Engineer: The target is an HPt domain-containing protein from Clostridium: MNITEKDLVVEVKEKYRDLVPIFLNARLSDVEKLEVAVEFSDFETVGLIGHSIHGAGGSYGFQFASKLGEELEAAAARENSTEIIAIINSLREYLASVKVTYID

The starting binder is a nanobody, numbered sequentially rather than by an antibody scheme: QVQLQESGGGLVQAGGSLRLSCKASGIVANAFSMTWYRQAPGKERELVALITLGGVSNTVDSVKGRFTISRDNVQNTVYLEMNNLKPEDTAVYYCNARLAETGAEYWGQGTQVTVSS

Here is the predicted structure of the unmutated complex.
Amino acid sequence: MNITEKDLVVEVKEKYRDLVPIFLNARLSDVEKLEVAVEFSDFETVGLIGHSIHGAGGSYGFQFASKLGEELEAAAARENSTEIIAIINSLREYLASVKVTYID
Amino acid sequence: QVQLQESGGGLVQAGGSLRLSCKASGIVANAFSMTWYRQAPGKERELVALITLGGVSNTVDSVKGRFTISRDNVQNTVYLEMNNLKPEDTAVYYCNARLAETGAEYWGQGTQVTVSS
């Protein structure tokens, strides 16, 4: 999955500034859990985490993360470890690069 | 150049314990995940346990409750504590590291574990 520069900028209302680090740290924890799950062929767990990322990403305005979560669900349903690993790598790259801009 | 070095193997009686170590150096010193595999004679290499840089871990069902994986990020060493060993645990144990940015995998030379009845 190719990340565009538009995908890397997320606008969040200033009043939610304190929630953003909590949200991002939870996604970093998800990456570690996904790494273990895919190696053990635990596709049910990959799907559940994918679903969670999809919902949380959408709720916080992190649309690219939400899309990766949806793709994780689909790849888990196909039991395709190669696709899952690629999506995990894309999620890790996104989380390392995403820039949050706070607005009123 | 050796980047993963296993140690701690040997001969032990059933019910005994061993601790395997895997020292990581160079490019794999801070690898995202470190994994133990084993290969018994005439069998395919199989997953045993995995631990991430952040300490998230799992073991396969056949060794759950008997084997524990842990990681010392200061010494760049991963351990496999093996308790209540059984003859079916007899295998060459391999350490594997996977780099986050490339997905590249690196393997150690293996260490023999032999469990006698």

Where do they meet?

Analyst: On a largely helical patch of the target, with acidic E32, E35 and E39 beside hydrophobic V36 and F40. The binder's CDR2 and framework cover much of it, while CDR1 and CDR3 reach target E35 and R92. Every structure and outcome here is computed, and none is measured.

Engineer: Binder G54 in CDR2 hydrogen-bonds to target E32 through its backbone. What does G54H do?

Analyst: It is computed to be favorable and becomes the running best. Histidine keeps the backbone bond, rests against E32 and adds another hydrogen bond to it. The gain probably comes from giving that carboxylate a polar side chain as a partner.

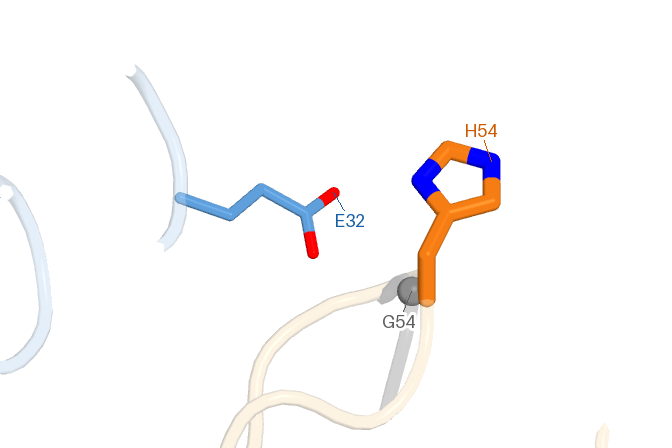
G54H beside target E32, with the old side chain in gray, the new one in orange and target residues in blue. Each close-up shows one of several predicted models, with close polar atoms joined by dashes; the text follows the consensus of the predictions, so the two can differ.

Engineer: Next door, binder L53 only grazes target E32. What about L53S?

Analyst: It ranks far worse and is dropped. No reliable binding arrangement emerges. So light a contact doesn't explain that, though leucine may help shape CDR2.

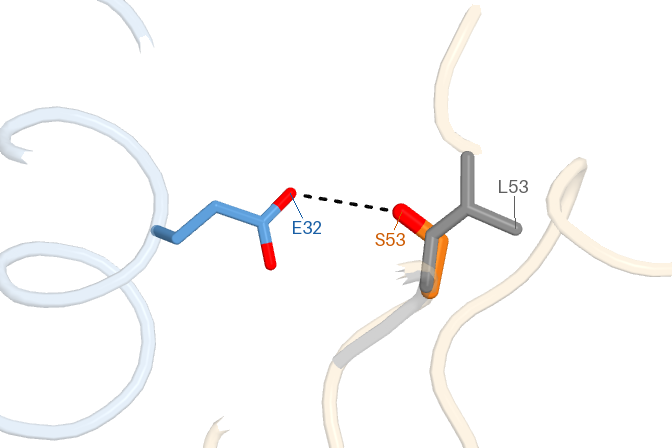
L53S near target E32.

Engineer: Binder N58 in CDR2 lies against target V36 and F40, and R98 in CDR3 forms a salt bridge with target E35. How do N58Q and R98K fare together?

Analyst: They are expected to reduce affinity, so neither is kept. Q58 holds the same contacts, and K98 pairs with target E39 instead. Binder L50 loses target F40, and binder V56 loses target K33. Looser CDR2 packing may be the cost, but I can't assign it to either substitution.

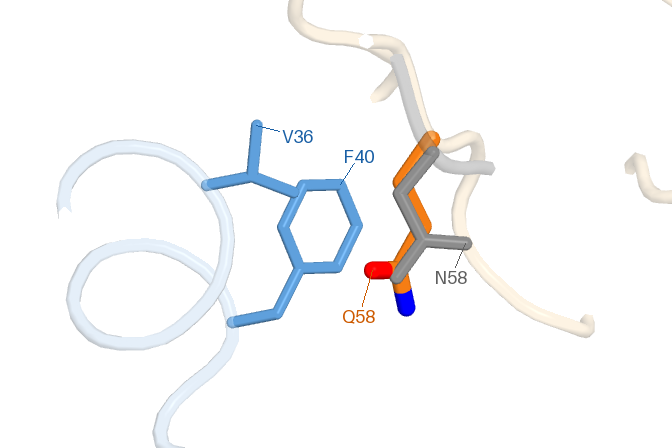
N58Q with target V36 and F40.

Engineer: Suppose L53T comes with A100R in CDR3. The old residues just brush target E32 and R92, respectively.

Analyst: That variant is predicted to be harmful and is set aside. T53 remains marginal, R100 leans on target R92, and binder V56 loses target K33. Bringing positive side chains together could be costly, as could losing the leucine.

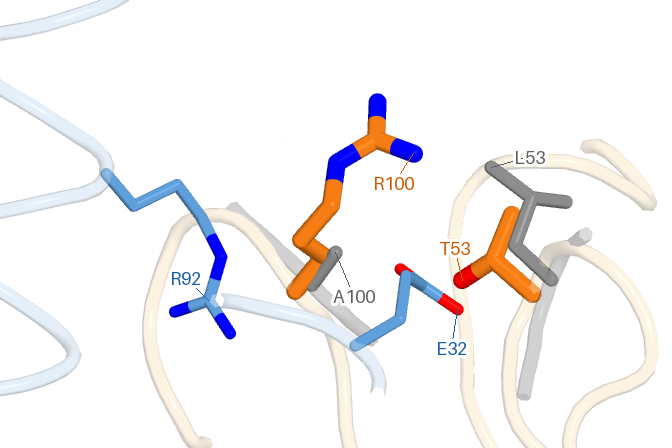
A100R and L53T with target E32 and R92.

Engineer: And S57N with N58S? Binder S57 skims target V36, while N58 meets V36 and F40.

Analyst: The pair is predicted to diminish binding sharply, and the running best stands. The complex has no dependable geometry. Serine may cover the hydrophobic patch poorly, although S57N could also be responsible.

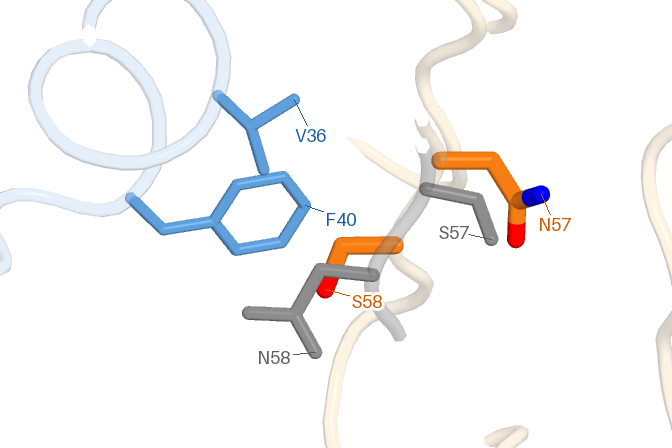
N58S and S57N near target V36 and F40.

Engineer: Binder T52 sits against target E32 and hydrogen-bonds to it. What happens with T52D plus N58G?

Analyst: This is computed to be strongly unfavorable and is discarded. Its placement is too uncertain to read contacts from. Aspartate would plausibly repel E32, and glycine leaves no side chain for target V36 and F40.

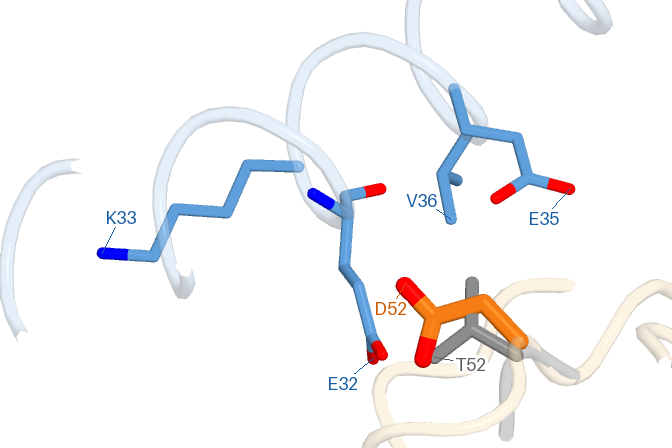
T52D, laid onto the earlier design's pose, with target E32, K33, E35 and V36.

Engineer: In CDR1, binder S33 hydrogen-bonds to target E35. How does S33K compare?

Analyst: It is predicted to be harmless but no real advance, so serine stays. Lysine forms salt bridges with target E35 and E39, while binder N58 loses target V36 and binder V60 loses target F40. The charge pairing and lost packing may cancel.

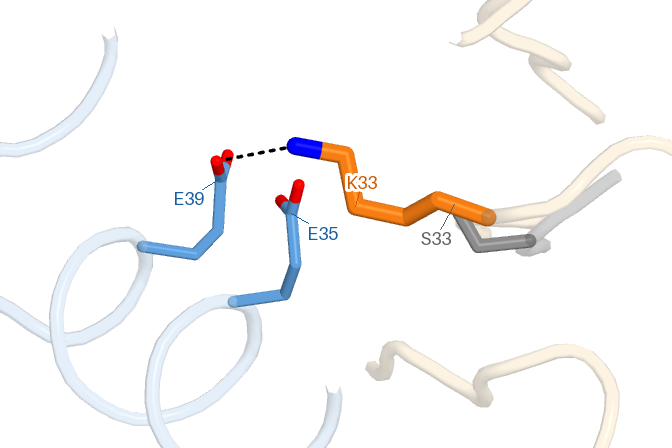
S33K with target E35 and E39.

Engineer: What if L53V, at the faint contact with target E32, joins N58Q, over target V36 and F40?

Analyst: The variant ranks far worse and goes no further. It has no trustworthy docked arrangement. Valine is hydrophobic too, so leucine's particular shape may matter, but the accompanying substitution clouds that inference.

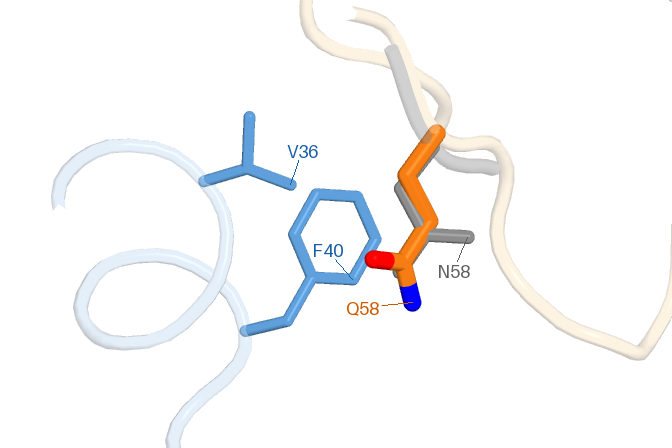
N58Q near target V36 and F40.

Engineer: Binder L50 in CDR2 contacts target E39 and F40. What of L50I together with N58R, again over V36 and F40?

Analyst: They are expected to enhance affinity, and both enter the running best. I50 touches target V36 as well as E39 and F40. R58 keeps the hydrophobic contacts and adds a salt bridge to D42 in a target loop, while binder S33 settles against target E35. Arginine seems suited to crossing a nonpolar patch and ending at an acid, though the credit belongs to the pair.

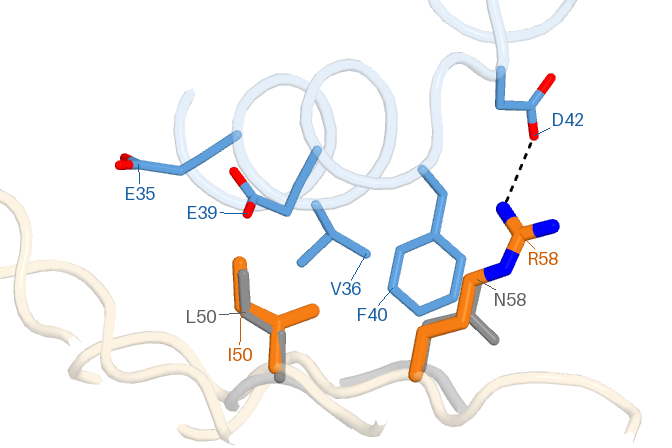
L50I and N58R with target E35, V36, E39, F40 and D42.

Engineer: Now take I50L with G103L. Binder I50 covers target V36, E39 and F40, and G103 in CDR3 hardly reaches target N89.

Analyst: The combination is computed to be unfavorable, so I50 and G103 remain. L103 meets target I85, but L50 lacks the F40 contact, and binder R98 loses its bridge to target E35. The new hydrophobic contact apparently fails to repay those losses.

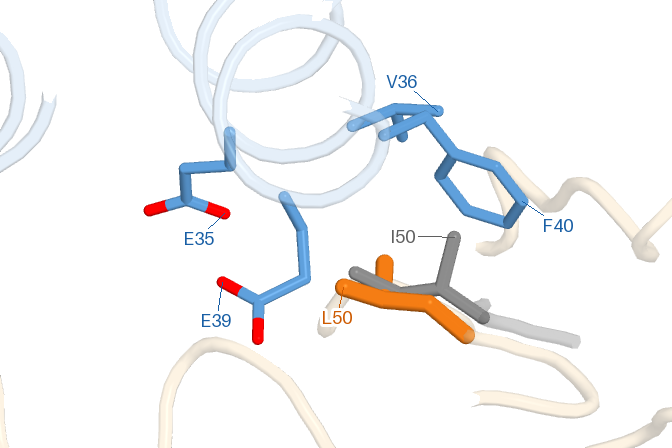
I50L with target E35, V36, E39 and F40.

Engineer: How about I50P at that same patch, plus G55Q, where the binder's glycine grazes target E32?

Analyst: It ranks about level, and the running best is unchanged. The binder shifts: P50 keeps target E39 and F40 but loses V36, and Q55 finds no lasting partner. Binder F32 trades target R92 for I85, and binder S33 trades target E35 for E39. This looks like an exchange of comparable contacts.

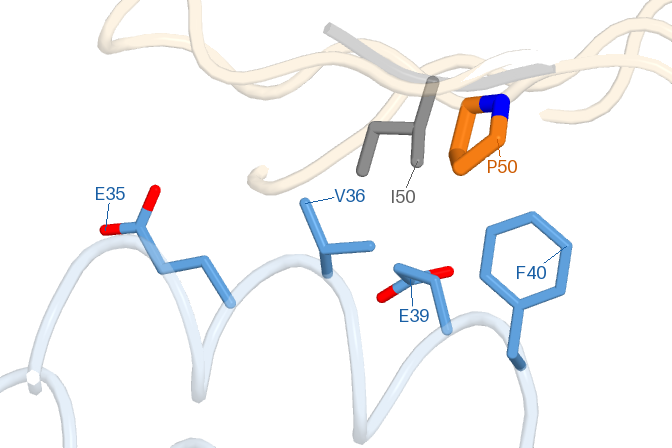
I50P with target E35, V36, E39 and F40.

Engineer: Binder F32 in CDR1 rests on target R92, and G103 is just within reach of target N89. What do F32K and G103D give?

Analyst: Together they are predicted to boost binding, and both carry forward. K32 lies against target E35, though also near the like charge of R92, and D103 only brushes target I85. Binder S33 and R98 both lose their hold on E35. Lysine may suit the acidic surroundings, but these contacts don't clearly explain the gain.

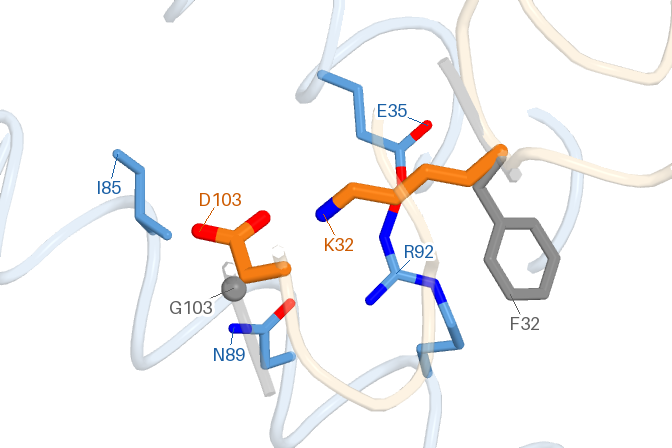
F32K and G103D with target E35, I85, N89 and R92.

Engineer: Consider L53F with R58Y. Binder L53 skims target E32, while R58 spans target V36 and F40 and pairs with D42.

Analyst: They are expected to reduce affinity greatly and are rejected. No convincing complex is predicted. Tyrosine cannot supply the salt bridge, and phenylalanine may disturb CDR2, so either could contribute.

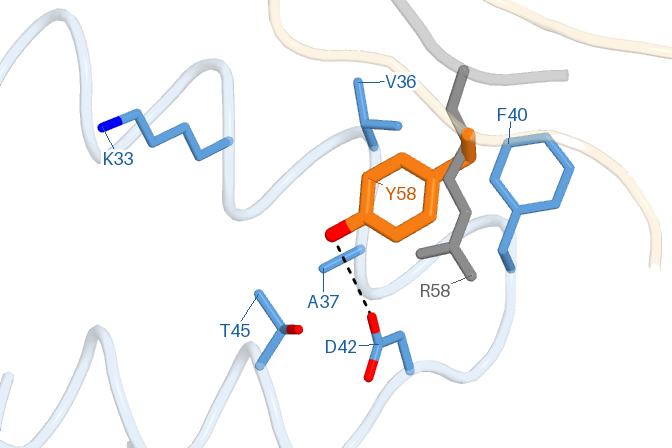
R58Y with target K33, V36, A37, F40, D42 and T45.

Engineer: Binder R98 now makes only glancing contact with target E39. What does R98H do alone?

Analyst: It is predicted to be very harmful, so arginine stays. The binder's position becomes uncertain, which that slight contact hardly explains. Histidine is shorter and mostly neutral, so a long, positive side chain may matter near these glutamates even without a steady bridge.

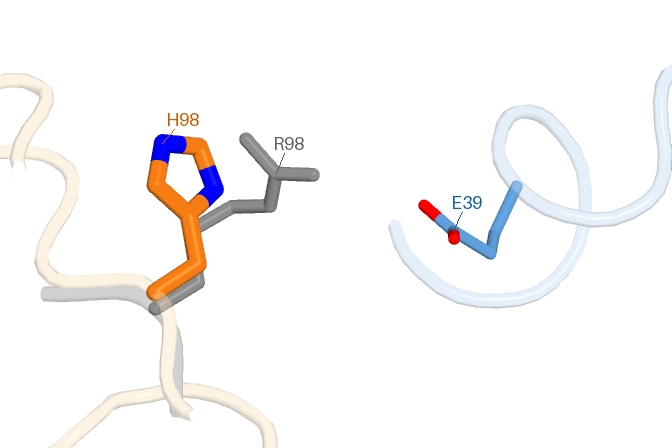
R98H, laid onto the earlier design's pose, near target E39.

Engineer: What about R58N and A100P? Binder R58 engages target V36, F40 and D42, and A100 lightly touches target R92.

Analyst: That pair ranks worse and isn't adopted. N58 retains only target F40, which binder V60 also contacts, and P100 grazes target N89 and R92. Losing V36 and the D42 bridge is a likely cost, although proline may also constrain CDR3.

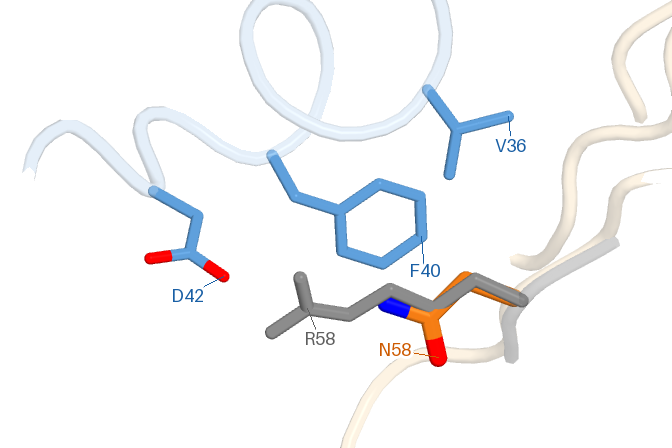
R58N with target V36, F40 and D42.

Engineer: Binder K32 lies against target E35, close to R92. How does K32R fare with R58G, at the contact with target V36, F40 and D42?

Analyst: The variant is predicted to diminish binding, leaving the running best in place. R32 bridges to E35 but also presses against the positive R92. G58 loses D42 and scarcely meets V36 and F40, which may outweigh the new bridge.

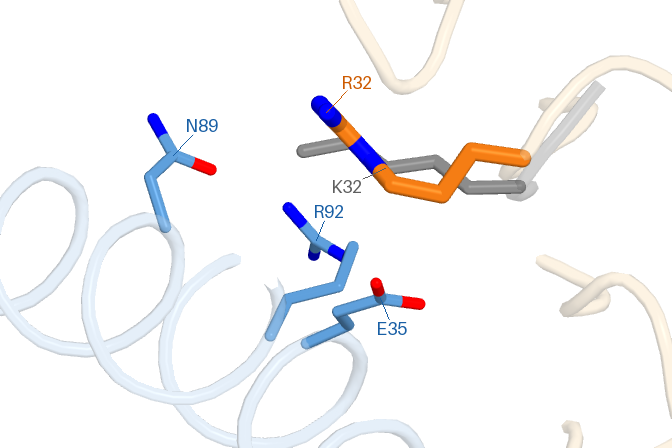
K32R with target E35, N89 and R92.

Engineer: Binder S33 now has no stable target contact, and R98 just skirts target E39. What comes of S33T with R98K?

Analyst: The pair is predicted to be helpful and becomes the running best. T33 brushes target E35, and K98 forms a salt bridge with E39. Binder A100 closes on target R92, and binder D103 hydrogen-bonds to target N89, suggesting that CDR3 seats better. R98K also appears in the earlier, worse-ranked variant with N58Q, so I can't credit lysine alone.

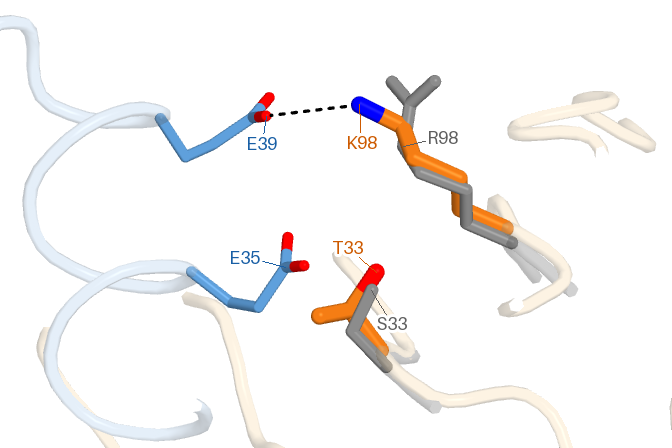
R98K and S33T with target E35 and E39.

Engineer: Which design is best overall?

Analyst: That one, which ranks far better than the start and has a confidently predicted interface. It carries F32K, S33T, L50I, G54H, N58R, R98K and G103D: QVQLQESGGGLVQAGGSLRLSCKASGIVANAKTMTWYRQAPGKERELVAIITLHGVSRTVDSVKGRFTISRDNVQNTVYLEMNNLKPEDTAVYYCNAKLAETDAEYWGQGTQVTVSS

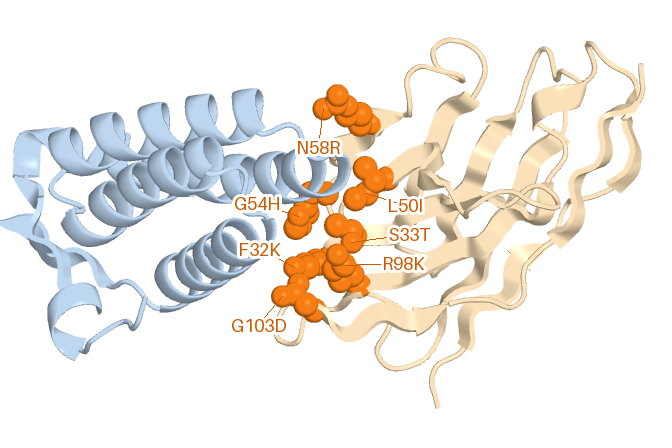
The final complex, with the target in pale blue, the binder in pale orange and side chains that differ from the start as orange spheres.

Engineer: So what does this target want from a binder?

Analyst: The predictions favor hydrophobic cover for target V36 and F40, supplied by binder L47, I50, V56 and the stem of R58. Around that, they favor hydrogen-bond donors and positive charges facing the target's acids. Binder T52 and H54 bond to E32, and Y37 bonds to E39. In the final model, binder K32 forms a salt bridge with E35, K98 with E39 and R58 with D42. At the edge, the binder's small A100 rests against target R92, and its polar D103 bonds to target N89.

They argue against histidine at binder position 98 and against replacing L53, despite its slight contact. With less certainty, since these substitutions come in pairs, they disfavor a short or aromatic residue at binder position 58, an acid at 52 and arginine at 100. An added salt bridge appears to offer little when hydrophobic packing is lost in exchange.